Biochemist: The target is the transcription antitermination protein RfaH from Anaerolineae: MPAWYTLRSKPHKEIQVHDQLVNKGIETYYPFFRVKPVNPRSATIRPFFPGYLFVHIDLDETGSSPLLWLPGAIGLVQFGDYAPPLPDHFIANLRSRIAQIESAGGLKQSALQKGDPVRITGGSLQGYEAVFDSHLSGDERVQVLLNILGRLVSAQVDITKIEKINRR

The starting design is an 88-residue minibinder: MDIDITSDDGKYYIFFHDEDTNTLLLAYLERKGDEVTLYVLAFSTLDDDDDDEETIKKAYKIMVKKVKPLLKKLGLLKNLNIKFKEGR

Folding the sequences together gives this model.
Amino acid sequence: MPAWYTLRSKPHKEIQVHDQLVNKGIETYYPFFRVKPVNPRSATIRPFFPGYLFVHIDLDETGSSPLLWLPGAIGLVQFGDYAPPLPDHFIANLRSRIAQIESAGGLKQSALQKGDPVRITGGSLQGYEAVFDSHLSGDERVQVLLNILGRLVSAQVDITKIEKINRR
Amino acid sequence: MDIDITSDDGKYYIFFHDEDTNTLLLAYLERKGDEVTLYVLAFSTLDDDDDDEETIKKAYKIMVKKVKPLLKKLGLLKNLNIKFKEGR
């Protein structure tokens, strides 16, 4: 009997994994929402569960063979040898809840403006505070200004590795 | 805060959405004997979506604060074991 299972993907590989599954004829659910870009060069679609998808397969009949060797996929979410099945009506309810969230205005992200204080959340500059300066051509990189030893230094970082610092 | 619980064949499936912390959680709960196990199948703090240790601790604190009182009402809190996704 088919059921839904949770599949892990590598970060930012969810769409590629989804497309490969669809090409194999596997019913797949990839919940996402549309965002007004925090940065005009940011992606306009974000997954509700980054790194997760849902697949409709019969593990008892076909096993996990259709999921083997998918570039970008890590594997089914399981605990020991147990992969918890999700019944069809639970996935139907989840679809409805996500549609309700989208209808209520979705999830919001703040837009970055020149001069906004930001914190670098990854890479070699993780933990530093900086000032957002500009977007760079090539979509996913931004320029920030750091104060290093009393000197103002520009640095180019991935937009996904900064966060806006909220102020009172 | 929105919590949807679906019961199927003595098992509980939980979708949790906390708007204040932008946290989403999908979980499966099962009783075996005296033990209750909550399997966290997927989660996201949509502002910090890494699977690092700090994100997991944040999600756990939110779950304890928001989900455990509901589980207590359902008689599912005693001997509760919480398991996050296999992801070492």
């Amino acid at each position: 009997m088919p059921a839904w299972y949770t599949l892990r993907s590598k970060p930012h590989k969810e769409i590629q994994v989804h497309d490969q599954l669809v090409n194999k004829g596997i019913e797949t659910y990839y919940p996402f929402f549309r965002v007004k870009p925090v940065n005009p060069r940011s992606a306009t679609i974000r997954p509700f569960f980054p790194g997760y998808l849902f697949v409709h397969i019969d593990l008892d009949e076909t096993g996990s063979s259709p999921l083997l060797w998918l570039p970008g996929a890590i594997g089914l979410v399981q605990f020991g040898d147990y992969a918890p099945p999700l019944p069809d009506h639970f996935i139907a309810n989840l679809r409805s809840r996500i549609a309700q969230i989208e209808s209520a205005g979705g999830l919001k992200q703040s837009a970055l403006q020149k001069g906004d204080p930001v914190r670098i959340t990854g890479g070699s500059l993780q933990g530093y505070e900086a000032v957002f300066d500009s977007h760079l051509s090539g979509d996913e990189r931004v320029q920030v200004l750091l104060n290093i030893l009393g000197r103002l230094v520009s640095a180019q970082v991935d937009i996904t590795k900064i966060e806006k610092i909220n102020r009172r | 805060m929105d919590i949807d619980i679906t019961s199927d064949d003595g098992k509980y499936y939980i979708f949790f959405h906390d708007e204040d912390t932008n946290t989403l959680l999908l979980a499966y709960l099962e009783r075996k004997g005296d033990e209750v196990t909550l399997y966290v199948l997927a989660f996201s703090t949509l502002d910090d979506d890494d699977d690092d240790e700090e994100t997991i601790k944040k999600a756990y604190k939110i779950m304890v604060k928001k989900v455990k009182p509901l589980l207590k009402k359902l008689g599912l809190l005693k001997n509760l074991n919480i398991k996050f996704k296999e992801g070492r």

Where do they meet?

Structural biologist: The binder's sheet covers a hydrophobic patch including target Phe48, Phe49, Phe79, Leu86 and Phe90, with target Arg97 nearby. All structures and binding outcomes here are computed, and only experiments could confirm them.

Biochemist: The first candidate changes binder Tyr39 to Trp, Leu41 to Arg and Leu46 to Glu. Tyr39 touches target Phe79; Leu41, target Phe79, Pro84 and Leu86; and Leu46, target Phe33, Phe48 and Leu107. How would you characterise the outcome?

Structural biologist: Predicted binding is greatly impaired, with no reliable pose. Placing charges against hydrophobic surface is a likely cause, though no single mutation can be blamed.

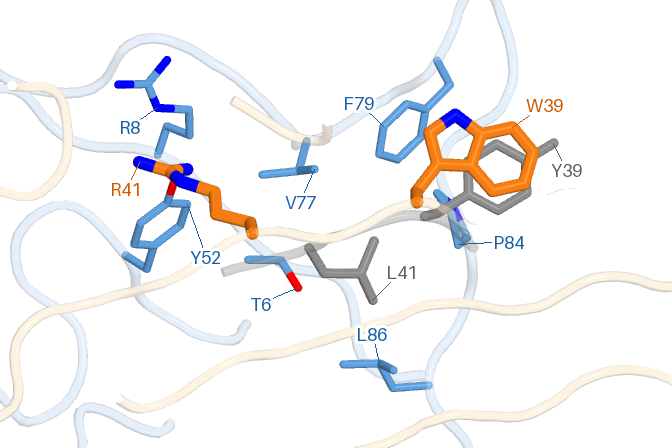
Leu41 to Arg and Tyr39 to Trp, overlaid on the earlier pose, with old side chains gray, new ones orange, and target residues including Phe79, Pro84 and Leu86 blue. These views use one predicted model apiece and draw its polar contacts as dashes; the text follows the consensus of the predictions, so the two can differ.

Biochemist: Take Asp8 to Asn with Leu26 to Phe. Asp8 touches target Pro87 and His89, and Leu26 meets target Phe49, Phe54 and Phe90. Is this worse than the running best?

Structural biologist: No, it is predicted to be equivalent, so neither mutation stays. Asn8 retains target His89, while Phe26 trades target Phe90 for Leu86 and Leu94. The binder shifts, perhaps to accommodate the ring.

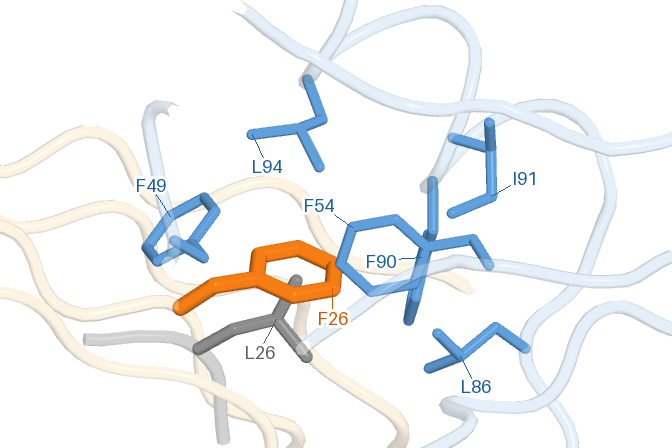
Leu26 to Phe among target Phe49, Phe54, Leu86 and Leu94.

Biochemist: Binder Leu24 rests on target Phe48 and Phe49, and Gly87 grazes target Arg8. Does Leu24 to Ile with Gly87 to Ala weaken or strengthen the grip?

Structural biologist: Neither, the modelled grip is essentially unchanged. Ile24 holds the same rings, as suits a similar hydrophobe, and Ala87 reaches target Val77.

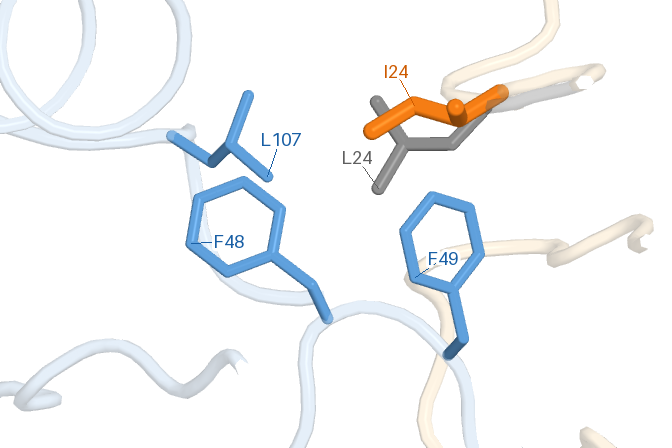
Leu24 to Ile beside target Phe48, Phe49 and Leu107.

Biochemist: Binder Asp2 forms a salt bridge with target Arg97, while Leu26 and Leu46 lie against target phenylalanines. Do Asp2 to Asn, Leu26 to Lys and Leu46 to Lys make it stickier?

Structural biologist: No, far less sticky by prediction, and no dependable pose emerges. The lysines would probably have to shed water to sit on that nonpolar surface.

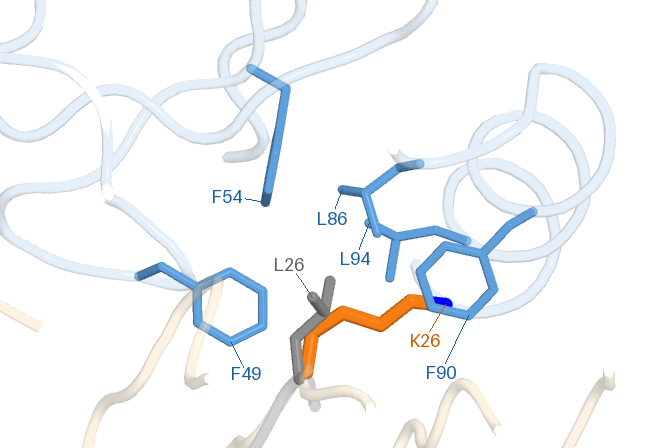
Leu26 to Lys, overlaid on the earlier pose near target Phe49, Phe54 and Phe90.

Biochemist: Binder Asp4 also pairs with target Arg97, while loop residue Asp49 has no stable partner. Characterise Asp4 to Tyr with Asp49 to Phe.

Structural biologist: Computed binding is about unchanged. Tyr4 lies against target Phe90 and Arg97 and hydrogen-bonds to Asn93, possibly offsetting the lost salt bridge. Binder Phe49 finds no lasting contact.

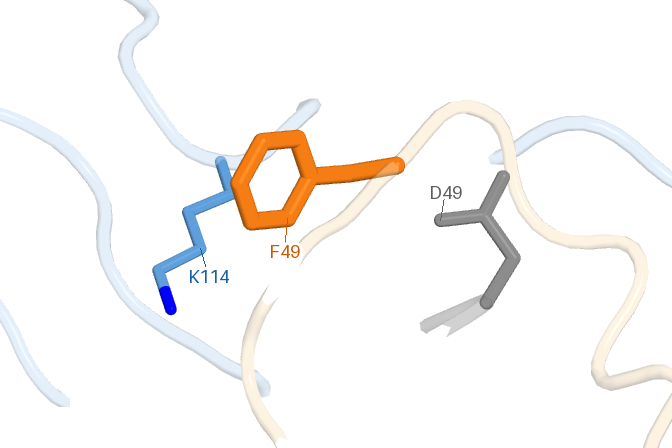
Asp49 to Phe near target Lys114, with the old binder overlaid on the new pose.

Biochemist: Asp4 to Asn alters that same salt bridge, and Phe84 to Tyr replaces a ring that brushes target Phe79. Is this candidate worse?

Structural biologist: No, it is equivalent in the predictions. Asn4 still touches target Arg97, and Tyr84 has no steady partner. The charge at binder position 4 appears dispensable.

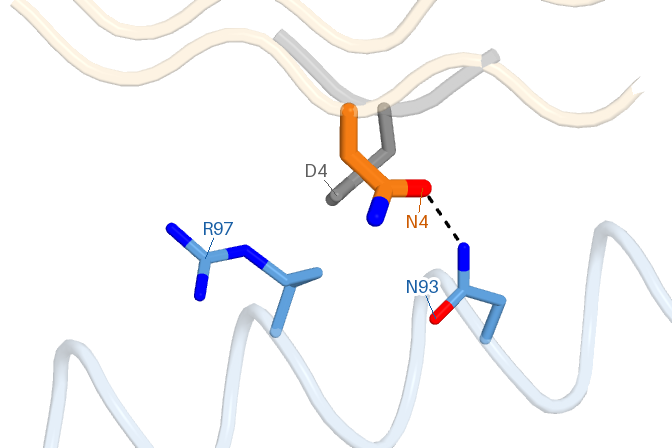
Asp4 to Asn beside target Asn93 and Arg97.

Biochemist: Binder Tyr39 rests on target Phe79, Ile14 grazes target Phe90, and Ser44 skims target Phe48, Phe49 and Pro50. Do Ile14 to Tyr, Tyr39 to Leu and Ser44 to Tyr weaken or strengthen the grip?

Structural biologist: They greatly weaken the predicted grip, leaving no trustworthy pose. The new tyrosines might crowd the fold or interface, but there are no contacts to settle it.

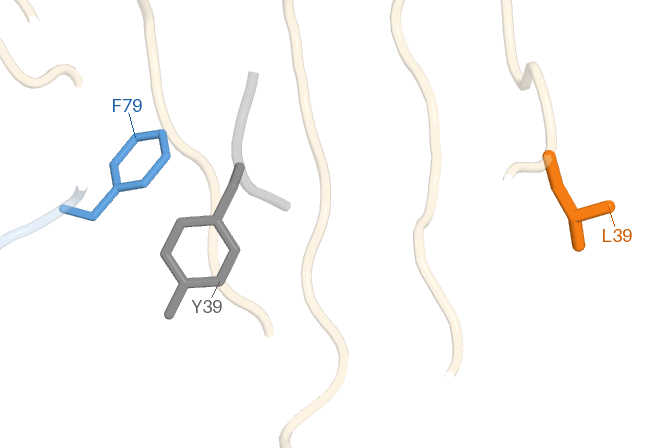
Tyr39 to Leu, overlaid on the earlier pose beside target Phe79.

Biochemist: Binder Thr6 touches target His89 and hydrogen-bonds to Asn93; His17 meets target Ile101 and Leu107. Do Thr6 to Ile and His17 to Ile make it stickier?

Structural biologist: No, about equally sticky as modelled. Ile6 contacts target Phe90 and Asn93, but Ile17 only brushes target Ile101, so gains and losses may cancel.

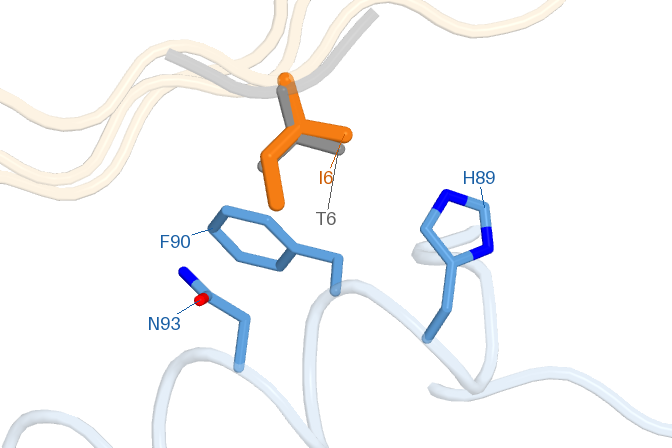
Thr6 to Ile near target His89, Phe90 and Asn93, overlaid in the new pose.

Biochemist: Binder Phe43 lightly touches target Phe49 and Tyr52, Asp51 grazes target Arg8, and Phe84 brushes target Phe79. Characterise Phe43 to Met, Asp51 to Phe and Phe84 to Gln.

Structural biologist: Predicted binding is essentially unchanged. Met43 stays marginal, Phe51 meets target Pro50, and Gln84 makes no lasting contact. These positions seem tolerant in this design.

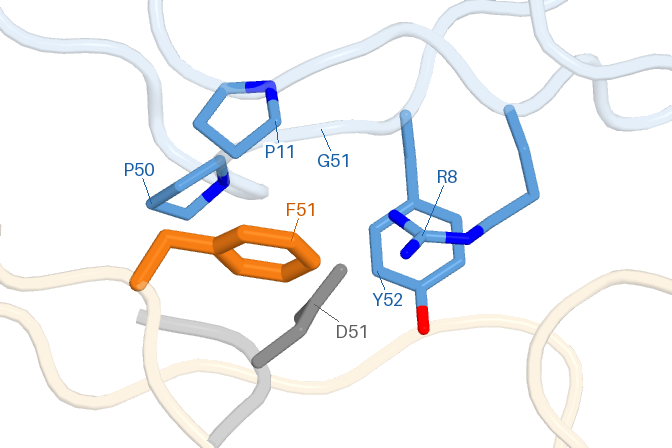
Asp51 to Phe near target Arg8, Pro11 and Pro50, overlaid in the new pose.

Biochemist: Binder Tyr28 hydrogen-bonds to target Tyr82 and touches Pro84, Leu26 sits among target phenylalanines, and Phe43 makes glancing contacts. Is Leu26 to Glu with Tyr28 to Glu and Phe43 to Leu worse?

Structural biologist: Yes, it is predicted to be far worse, with no credible pose. Carboxylates probably suit this oily surface poorly. Either charge at position 26 accompanies a large loss, though always alongside other mutations.

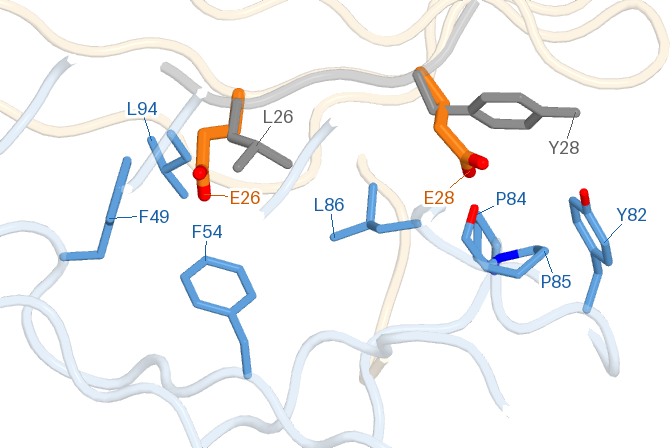
Leu26 to Glu and Tyr28 to Glu, overlaid on the earlier pose near target Phe49, Phe54 and Tyr82.

Biochemist: Binder Phe15 spans target Phe49, Leu94, Arg97 and Ile101. Asp8 touches target Pro87 and His89, and Leu24 target Phe48 and Phe49. How do Asp8 to Ser, Phe15 to Leu and Leu24 to Ile affect the grip?

Structural biologist: The computed grip hardly changes, so the start remains the running best. Leu15 keeps only target Arg97, Ser8 keeps target Pro87, and Ile24 keeps both rings. The pose shifts, adding a backbone hydrogen bond between binder Arg88 and target Gln78 that may compensate.

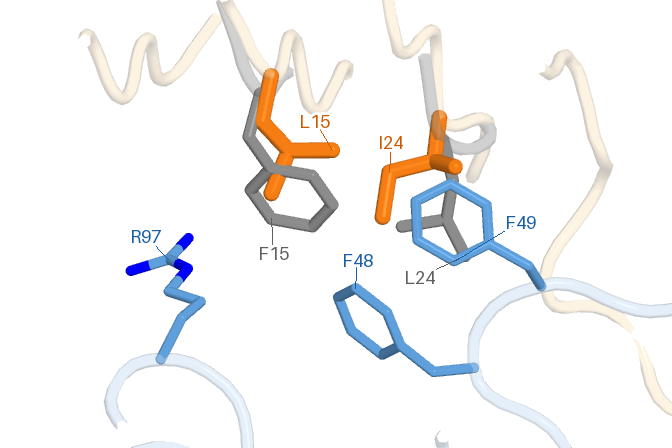
Phe15 to Leu and Leu24 to Ile near target Phe48, Phe49 and Arg97, overlaid in the new pose.

Biochemist: Binder Tyr13 hydrogen-bonds to the backbone of target Pro85 and touches its neighbours Leu86, Pro87 and Phe90. Leu26 meets target Phe49, Phe54 and Phe90. Do Tyr13 to His and Leu26 to Val make it stickier?

Structural biologist: Yes, it is predicted to be stickier, and becomes the running best. His13 preserves the tyrosine's contacts, while Val26 adds target Leu86. Smaller side chains may let the sheet settle more snugly, though their contributions cannot be separated.

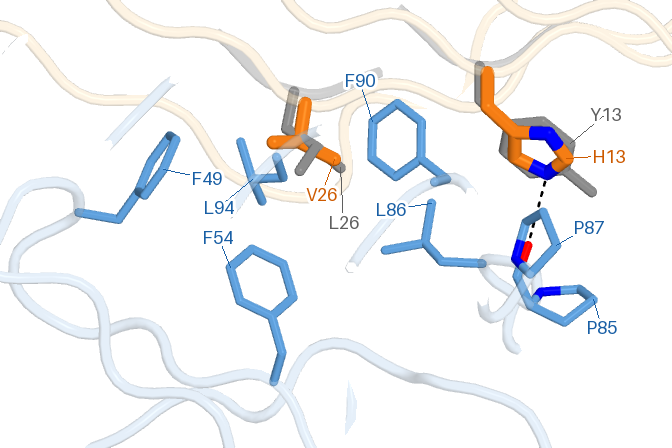
Tyr13 to His and Leu26 to Val beside target Phe49, Pro85, Leu86 and Phe90.

Biochemist: In this design, Asp2 has no stable contact, while Ser44 hydrogen-bonds to the target's Phe48 backbone and touches its Phe49. Characterise Asp2 to Asn with Ser44 to Asn.

Structural biologist: Predicted binding improves, and both mutations carry forward. Asn2 merely grazes target Arg97. Asn44 keeps the hydrogen bond and lies against target Phe48 and Pro50, while binder Phe43 settles onto target Tyr52. A closer fit there may explain the gain.

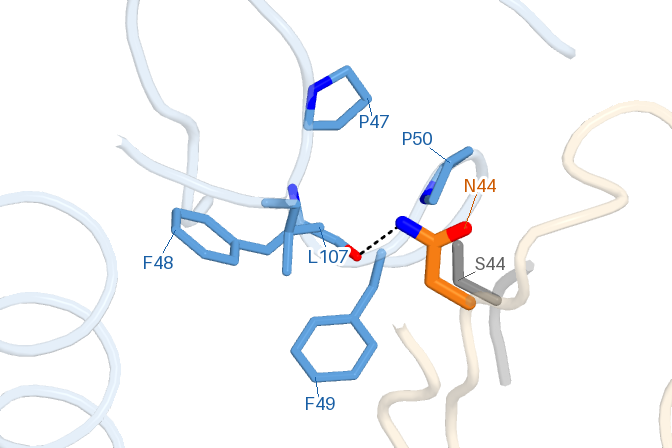
Ser44 to Asn beside target Phe48, Phe49 and Pro50.

Biochemist: Binder His13 and Asn44 both hydrogen-bond to target backbone, and Asp49 still lacks a partner. Is His13 to Val with Asn44 to Asp and Asp49 to Ser worse than the running best?

Structural biologist: Yes, far worse in the predictions. The pose shifts and both hydrogen bonds vanish, although Val13 keeps the nonpolar contacts and Asp44 forms a salt bridge with target Arg46. Ser49 stays unengaged. The backbone bonds plausibly matter more than the new ion pair.

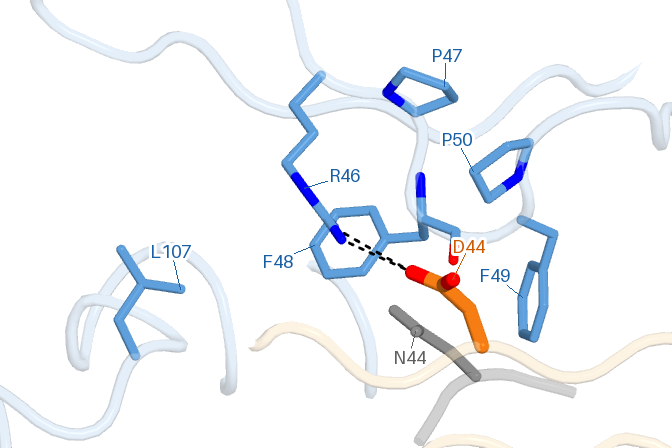
Asn44 to Asp beside target Arg46, Phe48, Phe49 and Pro50.

Biochemist: Binder Ser7, Gly87 and Arg88 have no steady hold on the target. Do Ser7 to Pro, Gly87 to Pro and Arg88 to Asn weaken or strengthen the grip?

Structural biologist: They strengthen the modelled grip and join the running best. Binder Pro87 rests on target Val77 and Phe79. Asn88 also touches that ring, pairs backbones with target Gln78 and hydrogen-bonds to the target's Gly80 backbone. Pro7 just brushes target His89. Replacing flexible glycine with proline may steady the tail for these contacts.

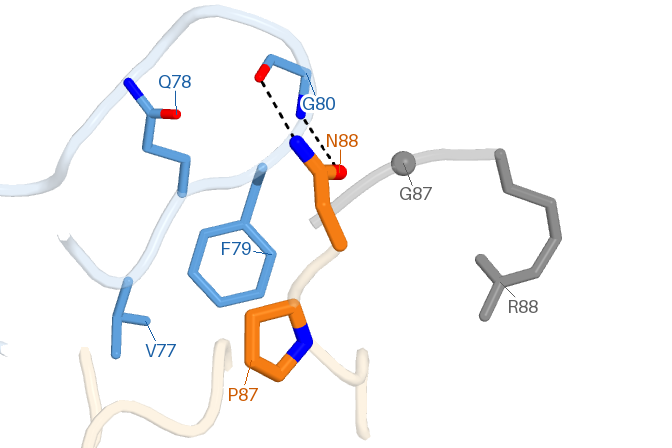
Gly87 to Pro and Arg88 to Asn along target Val77 through Gly80, overlaid in the new pose.

Biochemist: Binder Phe43 meets target Tyr52, Asn44 holds target Phe48 and Pro50, and helical Ile62 has no stable target contact. Do Phe43 to Tyr, Asn44 to Gly and Ile62 to Arg make it stickier?

Structural biologist: No, it is expected to be less sticky. Tyr43 and Gly44 only skim the target, and Arg62 does not engage it. Losing Asn44's hydrogen bond may contribute.

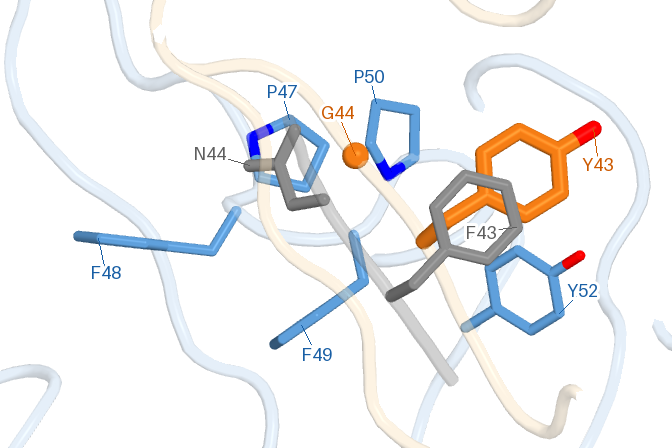
Phe43 to Tyr and Asn44 to Gly near target Phe48, Pro50 and Tyr52.

Biochemist: Binder Asp20 sits in a loop without a target partner, and Phe43 rests on target Tyr52. Characterise Asp20 to Arg with Phe43 to Tyr.

Structural biologist: Computed binding is impaired. Arg20 remains unengaged and Tyr43 still meets target Tyr52, so local contacts do not explain it. Elsewhere, binder Thr6, Asp8 and Asn88 lose some packing.

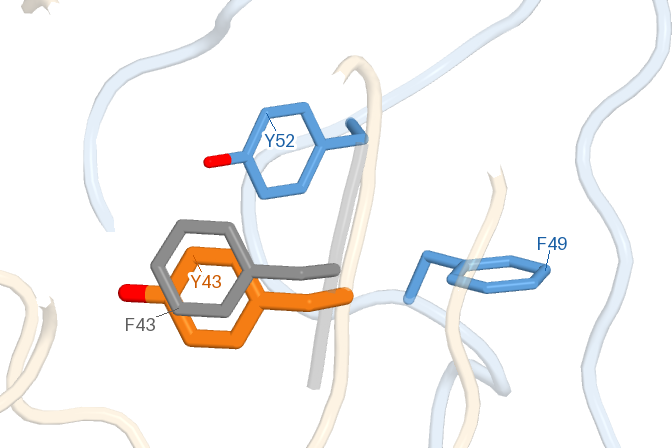
Phe43 to Tyr beside target Phe49 and Tyr52.

Biochemist: Binder Val40 grazes target Val77 and Phe79, Asn44 bonds to the target's Phe48 backbone, and Asp20 is unengaged. Is Asp20 to Arg with Val40 to Gln and Asn44 to Gly worse?

Structural biologist: Yes, it is predicted to be worse. Gln40 hydrogen-bonds to target Tyr52 and Arg20 stays free, but Gly44 loses the backbone bond. The pose shifts and binder Phe43 leaves target Tyr52. The missing asparagine is again a suspect, though not isolated.

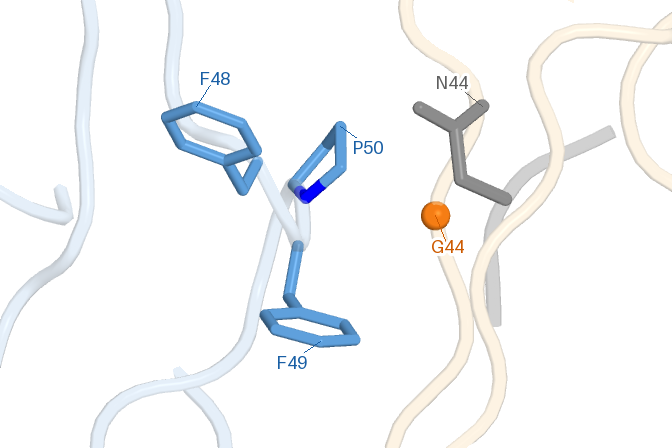
Asn44 to Gly near target Phe48, Phe49 and Pro50, overlaid in the new pose.

Biochemist: Which design is best overall?

Structural biologist: The one carrying Asn2, Pro7, His13, Val26, Asn44, Pro87 and Asn88. It has a confidently modelled interface and is predicted to bind far better than the start: MNIDITPDDGKYHIFFHDEDTNTLLVAYLERKGDEVTLYVLAFNTLDDDDDDEETIKKAYKIMVKKVKPLLKKLGLLKNLNIKFKEPN

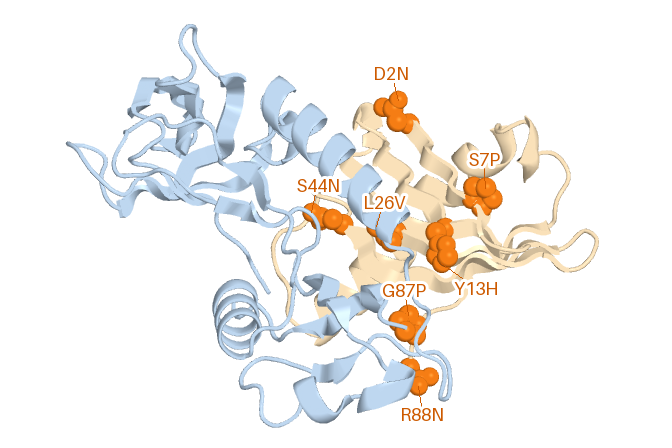
The final complex, with the target pale blue, the binder pale orange, and side chains that differ from the start as orange spheres.

Biochemist: What does this target want from a binder?

Structural biologist: The predictions favor a hydrophobic sheet face. Binder Phe15, Leu24 and Val26 cover the patch around target Phe48, Phe49 and Phe90, while binder Tyr28, Tyr39 and Leu41 cover target Phe79, Pro84 and Leu86. Position 26 accepts several nonpolar sizes, with valine in the best design.

Around that face, they favor hydrogen bonds to target backbone: binder His13 to Pro85, Asn44 to Phe48, and Asn88 to Gln78 and Gly80, with binder Pro87 against target Val77 and Phe79. Either salt bridge to target Arg97 seems expendable.

They disfavor candidates that put charges at binder positions 26, 28, 41 or 46, give up the hydrogen bonds at 13 or 44, or carry Tyr43 or Arg20. Because the mutations come in groups, each of these preferences remains an inference.